# Antibody replacements against a plant lipid transfer family protein

The target is a bifunctional inhibitor/plant lipid transfer protein/seed storage helical domain-containing protein from Mesangiospermae.

Target sequence: MTSKLQTLMWVVFLVTLGEALKPGLSQACPTSYYSALMQLLPCRQAVGPFSPLPPSEACCVVVKSLGQPCLCSIINGPPISGVDRSMAMLLPAKCAANFGPCTPEA

Starting antibody Fv, with heavy (HC) and light (LC) chains each numbered sequentially: VH: QVQLVQSGAEVKKPGSSVKVSCKASGDTSNGQIFSWVRQAPGQGLEWMGGINLLSGKTNYAPKFQDTVTITADKSTNTVYMEMRSLRSEDTAVYYCASYYFDLKTRRYNNPWGQGTLVTVSS VL: QSALTQPASVSGSPGQSITISCTGTSSNVGAYNSVSWYQQHPGKAPKLMIFDTSKRLSGVSNRFSGSKSGNTASLTISGLQVEDEADYYCSSYDEDDYITVFGGGTKLTVL

This is the structural model for those sequences.
Amino acid sequence: MTSKLQTLMWVVFLVTLGEALKPGLSQACPTSYYSALMQLLPCRQAVGPFSPLPPSEACCVVVKSLGQPCLCSIINGPPISGVDRSMAMLLPAKCAANFGPCTPEA
Amino acid sequence: QVQLVQSGAEVKKPGSSVKVSCKASGDTSNGQIFSWVRQAPGQGLEWMGGINLLSGKTNYAPKFQDTVTITADKSTNTVYMEMRSLRSEDTAVYYCASYYFDLKTRRYNNPWGQGTLVTVSS
Amino acid sequence: QSALTQPASVSGSPGQSITISCTGTSSNVGAYNSVSWYQQHPGKAPKLMIFDTSKRLSGVSNRFSGSKSGNTASLTISGLQVEDEADYYCSSYDEDDYITVFGGGTKLTVL
């Protein structure tokens, strides 16, 4: 078996693995995506459409504990009922979470 | 500080429309939500609708959904409320209000305009 | 009729404490920390006093405090002063409809 064929097999494997993992948003979180989303319930008041409210202290504790990879994967992920993405993007700064803003993935 | 200055009083006939402006001046950074609230003579406050300046989306209380349109012009920092099919019971003072969290000072801010009296009579 | 229920009026004497109630539903007052309180003097725009149920805006006297239990929020004014005589409105964000709702208002008279 030629080395070119082995290389092609590995390239195909890595490409297919990468595509299968691309929507795996839960990998960025210390727990499951659903568990992280449930922990963020105290943030609802601050990220609701047309809500004038700042995040609560309980919300900001969770934002800091989940960290940037987890929080940003949730914010940039599928739409969440009752969450305005533009409001959610401001959550780390409003909480002084000491990590960079969540930029949309292109 | 953000200051909100509204257009002047108007007298309208039933069936017509009115468009009230609300210009934000001063430090407008982080002004995200603008709302319109009306108050009929001797009555309470009534939330009409709002606009999210980040997304451009609007929402209205059910009572106003068919008659009110809220728009914004970001280049002039001006928000507008247009009300159609005016009735005498629409006589009220119309307020604009801004709701934002200042990221630098970490203070919640809620400036209100001075109000615009709209009188609907024949 | 208003979405939130407030008493039409309350009264108290200088130095006393008074409480104004605001009753809504589980989607607004009963939801996460969404209650605000406004003071309105005659001929003036409303002024936000309390937000997030219990937080005072900067510059608001500590005589003003807010709380809630279940679907009922309360504004308490201690050490009542003549200048506290005004109309008071509660408001809440409704998480089901994404709107702000107001109470009918309470006229506070200081005797």

Every structure here, and every gain, loss or tie, is computed rather than measured.

## 1. What does HC S55N do?

Predicted affinity is higher, and this design becomes the incumbent. In CDR-H2, serine only grazes target D84 and S86. Asparagine hydrogen-bonds to D84, probably because its longer side chain brings a donor within reach of the carboxylate. HC L103 also gains packing against target A93.

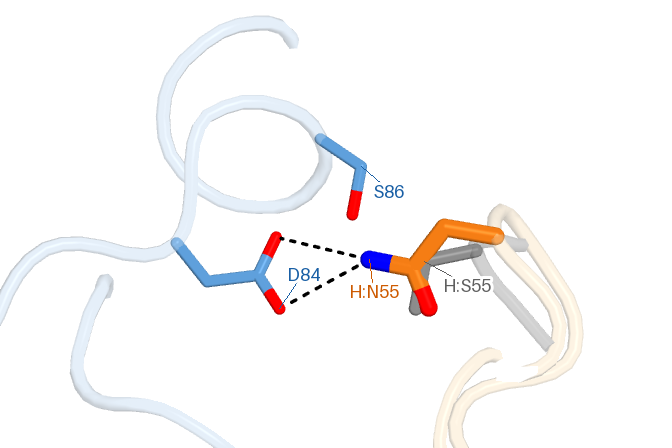
HC S55N beside target D84 and S86, with the old side chain gray, the new one orange and target residues blue. Dashes in these pictures mark polar contacts in a single prediction; the discussion ignores those that don't recur across predictions.

## 2. How does LC Y98E fare?

It ranks worse and is dropped. The CDR-L3 tyrosine rests against target P49 and G82, whereas glutamate only brushes target F50. A charged side chain seems a poor substitute for a ring on this loop surface. HC N52 also loses its hydrogen bonds to target D84 and S86, although HC K57 gains a salt bridge to D84.

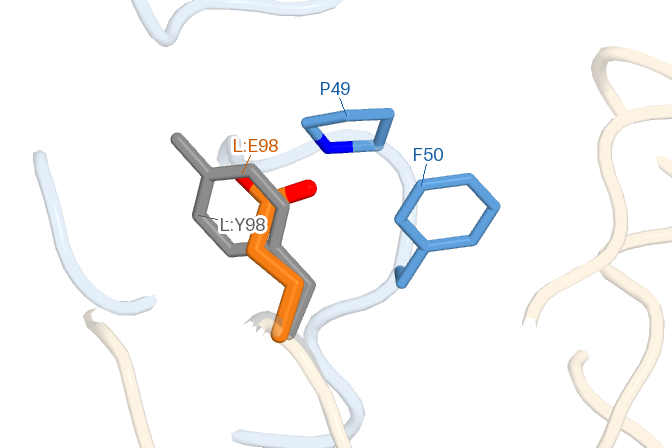
LC Y98E near target P49 and F50, with the old binder overlaid on the new pose.

## 3. What comes of LC S34N + Y93L?

Predicted binding is weaker, so the incumbent stays. Asparagine in CDR-L1 packs against target L53, which serine hardly reaches. In CDR-L3, leucine gives up tyrosine's contacts with target G48 and P49, including a backbone hydrogen bond, and lies along S51, P52 and L53. That loss may matter, but the two replacements cannot be separated here.

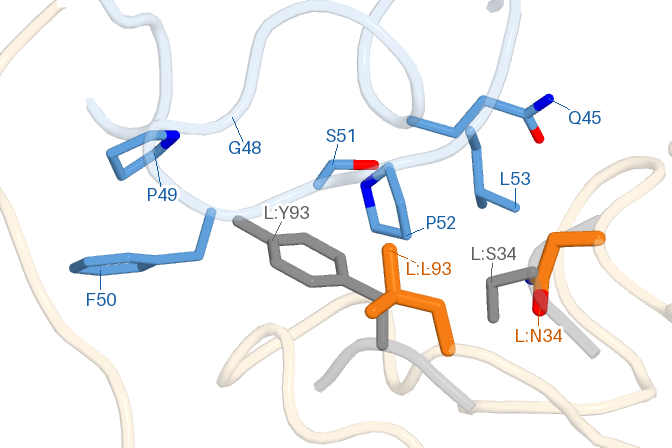
LC Y93L and S34N with target Q45 and the loop from G48 to L53.

## 4. What happens with HC K57Y + Y108E and LC S34V?

This design ranks far worse and is discarded. No reliable pose emerges, leaving its contacts unknown. In the incumbent, HC K57 lies against target F50, while HC Y108 covers target P52 and P54 and hydrogen-bonds to the P52 backbone. Exchanging that ring for a charge is a plausible cause, though any of the three could contribute.

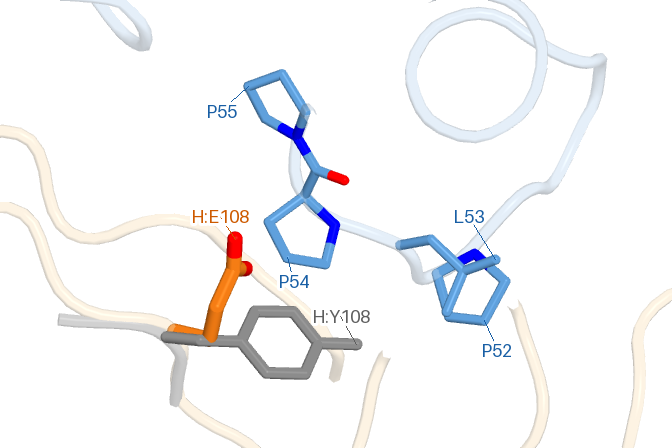
HC Y108E overlaid on the earlier design's pose, beside target P52 to P55.

## 5. What is the effect of LC Y93F?

The replacement is expected to reduce affinity and is not kept. Phenylalanine lacks only the hydroxyl, yet the hydrogen bond to the target P49 backbone disappears and the ring trades G48 and P49 for P52 and L53. HC N52 also loses its bond to target D84. The hydroxyl appears to anchor the ring in place.

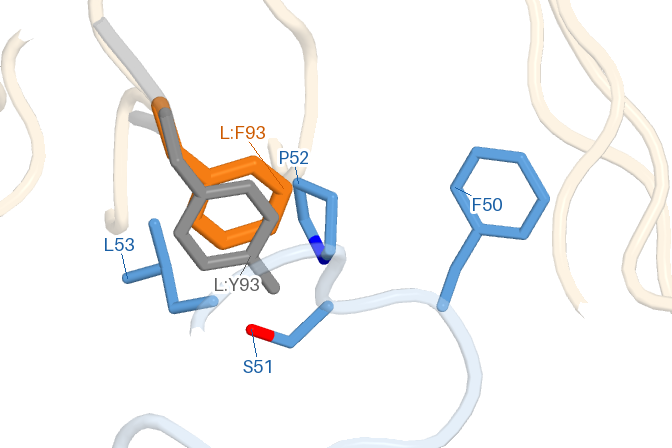
LC Y93F beside target F50 to L53, with the old binder overlaid on the new pose.

## 6. Where do HC Q32E and LC N33D lead?

Predicted affinity is essentially unchanged, and the incumbent remains. The CDR-H1 glutamate keeps glutamine's packing on target L90 and adds a salt bridge to K94 on the same helix. LC residue 33 bonds to target Q45 through its backbone either way. The contacts do not explain why the new bridge brings no net gain.

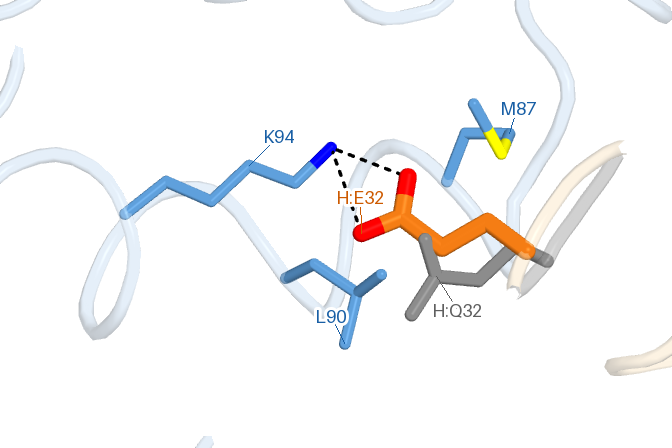
HC Q32E with target M87, L90 and K94.

## 7. How do HC G50S + L103Q and LC Y93F perform?

Predicted binding is far weaker, and none is retained. HC S50 loses glycine's faint contact with target F50, and HC Q103 keeps target A93 but lets go of K94. LC F93 again misses the target P49 backbone, while HC N52 loses its bonds to target D84 and S86. The drop exceeds that of LC Y93F alone, suggesting an added cost from one or both HC replacements.

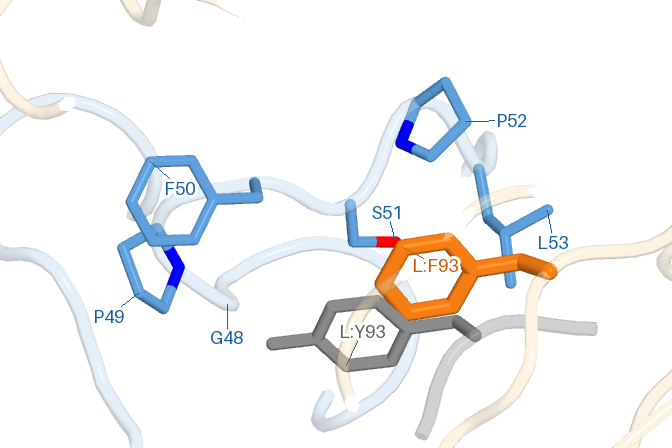
LC Y93F along the target loop from G48 to L53.

## 8. What follows from HC K57R and LC S34L + F51W?

The design ranks worse and is set aside. Arginine still meets target F50, the framework tryptophan still meets target P54, and leucine adds packing on target Q45 and L53. These contacts do not account for the decline, but larger side chains evidently need not help.

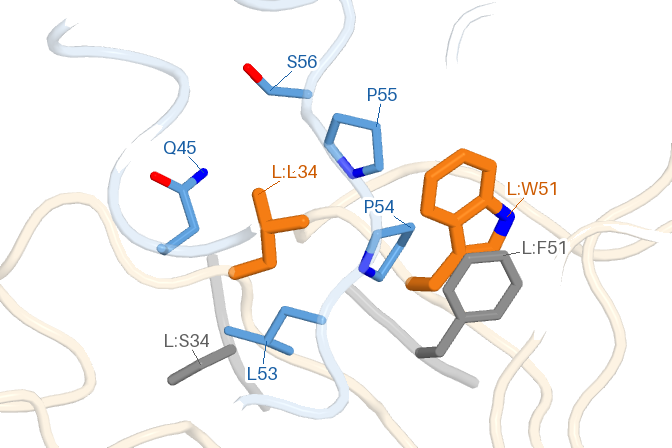
LC S34L and F51W near target Q45 and L53 to S56.

## 9. What about HC I51L + L54K and LC D52N?

Predicted binding is stronger, making this the new incumbent. In CDR-L2, asparagine keeps aspartate's hydrogen bond to target Q45, packs against P54 and bonds to its backbone. Unlike a carboxylate, an amide can donate to a backbone carbonyl, which may explain the gain. HC residue 51 only skims target F50 before and after, and HC K54 loosens leucine's contact with target S86. No replacement is isolated.

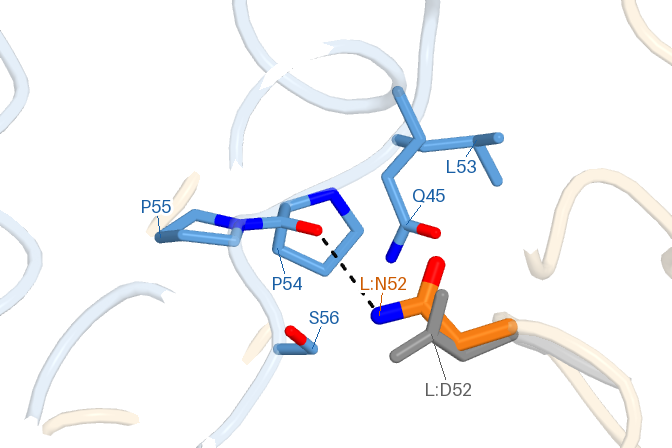
LC D52N near target Q45 and L53 to S56, with the old binder overlaid on the new pose.

## 10. How does LC G30M + Y32D + Y93D compare?

Predicted affinity is lower, and the incumbent holds. LC residue 30 loses a backbone hydrogen bond to target K4, and LC residue 32 leaves target R44. LC D93 keeps only a trace of contact with target P52, where tyrosine spans G48, P49, S51 and P52. The pose shifts, perhaps because short aspartates cannot fill the space of two rings.

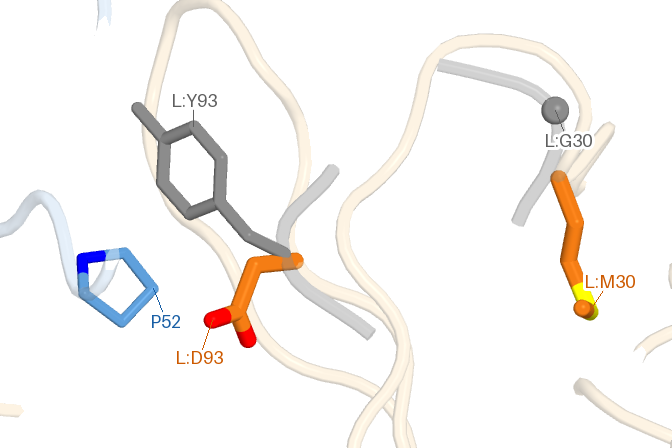
LC Y93D and G30M with target P52, the old binder overlaid on the new pose.

## 11. What do HC Y108S and LC Y98F bring?

The pair is expected to reduce affinity sharply and is dropped. LC F98 preserves the packing on target P49 and G82. In CDR-H3, however, serine loses tyrosine's packing and backbone bond at target P52 and scarcely reaches P54. LC N52 loses its bond to target P54 too. HC Y108S is the likelier cause, although it is not tested alone.

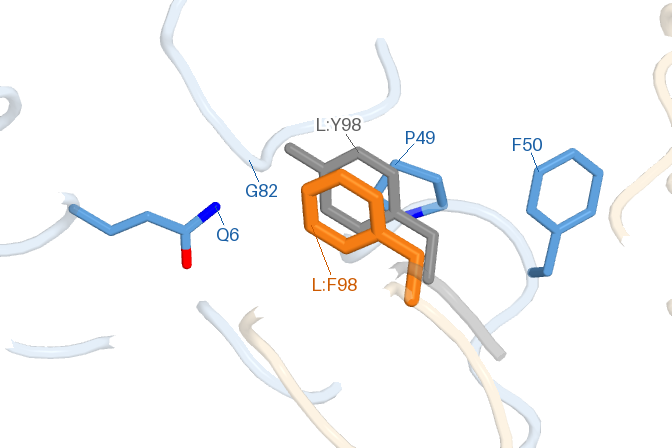
LC Y98F with target Q6, P49, F50 and G82.

## 12. How does HC Q32E + T58I turn out?

It ranks better and takes over as the incumbent. Glutamate again bridges to target K94 while staying against L90. HC residue 58 hardly meets target F50 in either form, but HC K54 now packs on target L90 and HC N55 on target S86. Since HC Q32E also appears in the neutral design 6, the gain may depend on its companions.

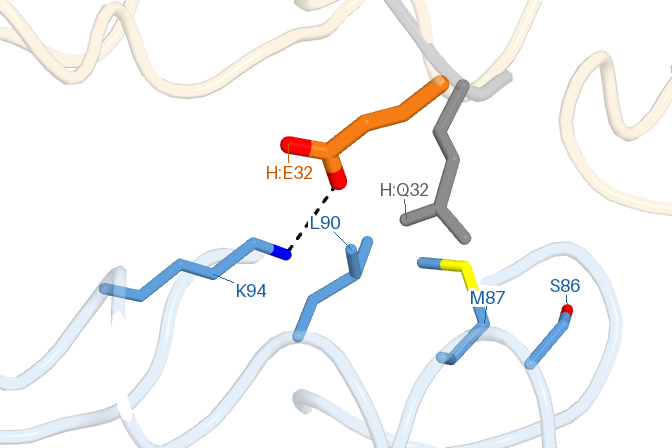
HC Q32E with target S86, M87, L90 and K94.

## 13. Does LC G30E make a difference?

Predicted binding is about the same, and the replacement is not adopted. Neither glycine nor glutamate holds a steady target contact here, which fits a tolerant position. Nearby LC N33 and S34 gain hydrogen bonds to target Q45 without an overall benefit.

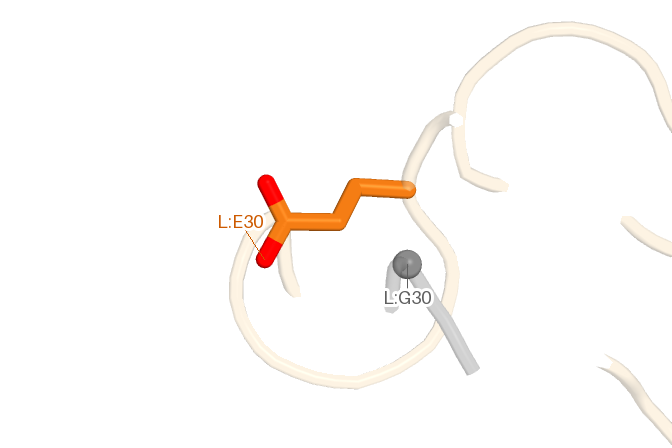
LC G30E, with no target residue close enough to be drawn.

## 14. What results from HC K54L + I58T and LC N52D?

Restoring these starting residues lowers predicted affinity, so the incumbent stands. LC D52 bonds to target Q45 but loses asparagine's packing and backbone bond at P54. HC L54 adds contact with target S86 as HC N55 loses it, and HC residue 58 stays peripheral. This fits a preference for the LC amide without proving it.

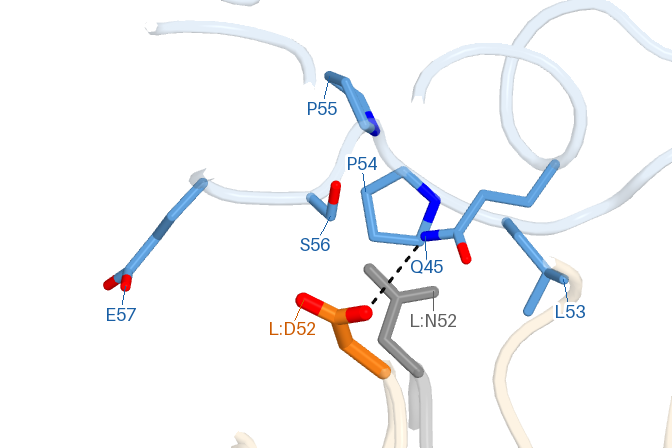
LC N52D with target Q45 and L53 to E57.

## 15. What is the outcome of HC Y99M + L103H?

The design ranks worse and is not carried forward. Methionine touches target P54 as well as P52, but neighboring HC Y108 loses its packing and hydrogen bond at P52. Histidine barely maintains leucine's contact with target A93. Either disturbance of CDR-H3 could be responsible.

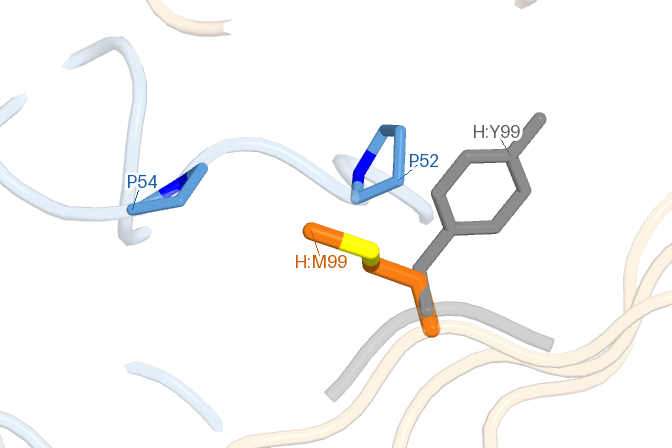
HC Y99M beside target P52 and P54.

## What does this target want from a binder?

Design 12 is the best overall and ranks far better than the start. It carries HC Q32E + I51L + L54K + S55N + T58I and LC D52N.

Final sequence: VH: QVQLVQSGAEVKKPGSSVKVSCKASGDTSNGEIFSWVRQAPGQGLEWMGGLNLKNGKINYAPKFQDTVTITADKSTNTVYMEMRSLRSEDTAVYYCASYYFDLKTRRYNNPWGQGTLVTVSS VL: QSALTQPASVSGSPGQSITISCTGTSSNVGAYNSVSWYQQHPGKAPKLMIFNTSKRLSGVSNRFSGSKSGNTASLTISGLQVEDEADYYCSSYDEDDYITVFGGGTKLTVL

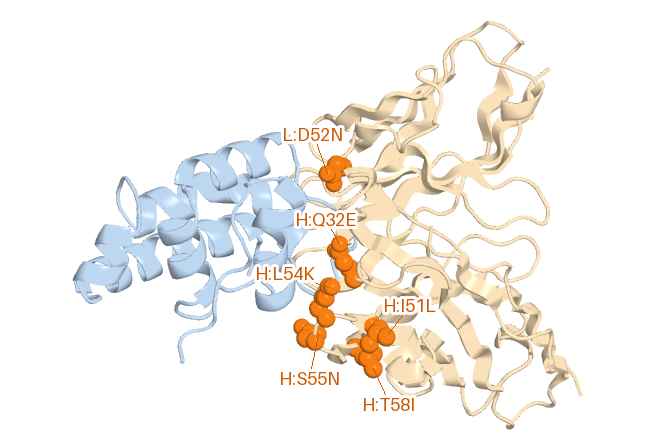
The final complex, with the target pale blue, the binder pale orange and side chains that differ from the start as orange spheres.

The predictions favor aromatic rings along the target's proline-rich loop from G48 to P54: LC Y93, Y98 and F51, and HC Y99 and Y108. The tyrosines at LC 93 and HC 108 also bond to the loop's backbone. HC I33, K57 and N59 surround target F50, while HC F101, L103 and R106 hold the helix end at target A93 and K94.

Amides suit the polar sites, with HC N52 and N55 at target D84 and S86, and LC N52 at the target P54 backbone. Complementary charges complete the modelled interface: HC E32 with target K94, LC E95 with target R44, and LC K55 with target E57.

The predictions argue against removing the LC Y93 hydroxyl or putting an acid at LC 98. On evidence from combined replacements only, they also discourage replacing HC Y108, enlarging LC S34 or making HC L103 polar. Extra contacts alone are no guarantee of higher predicted affinity.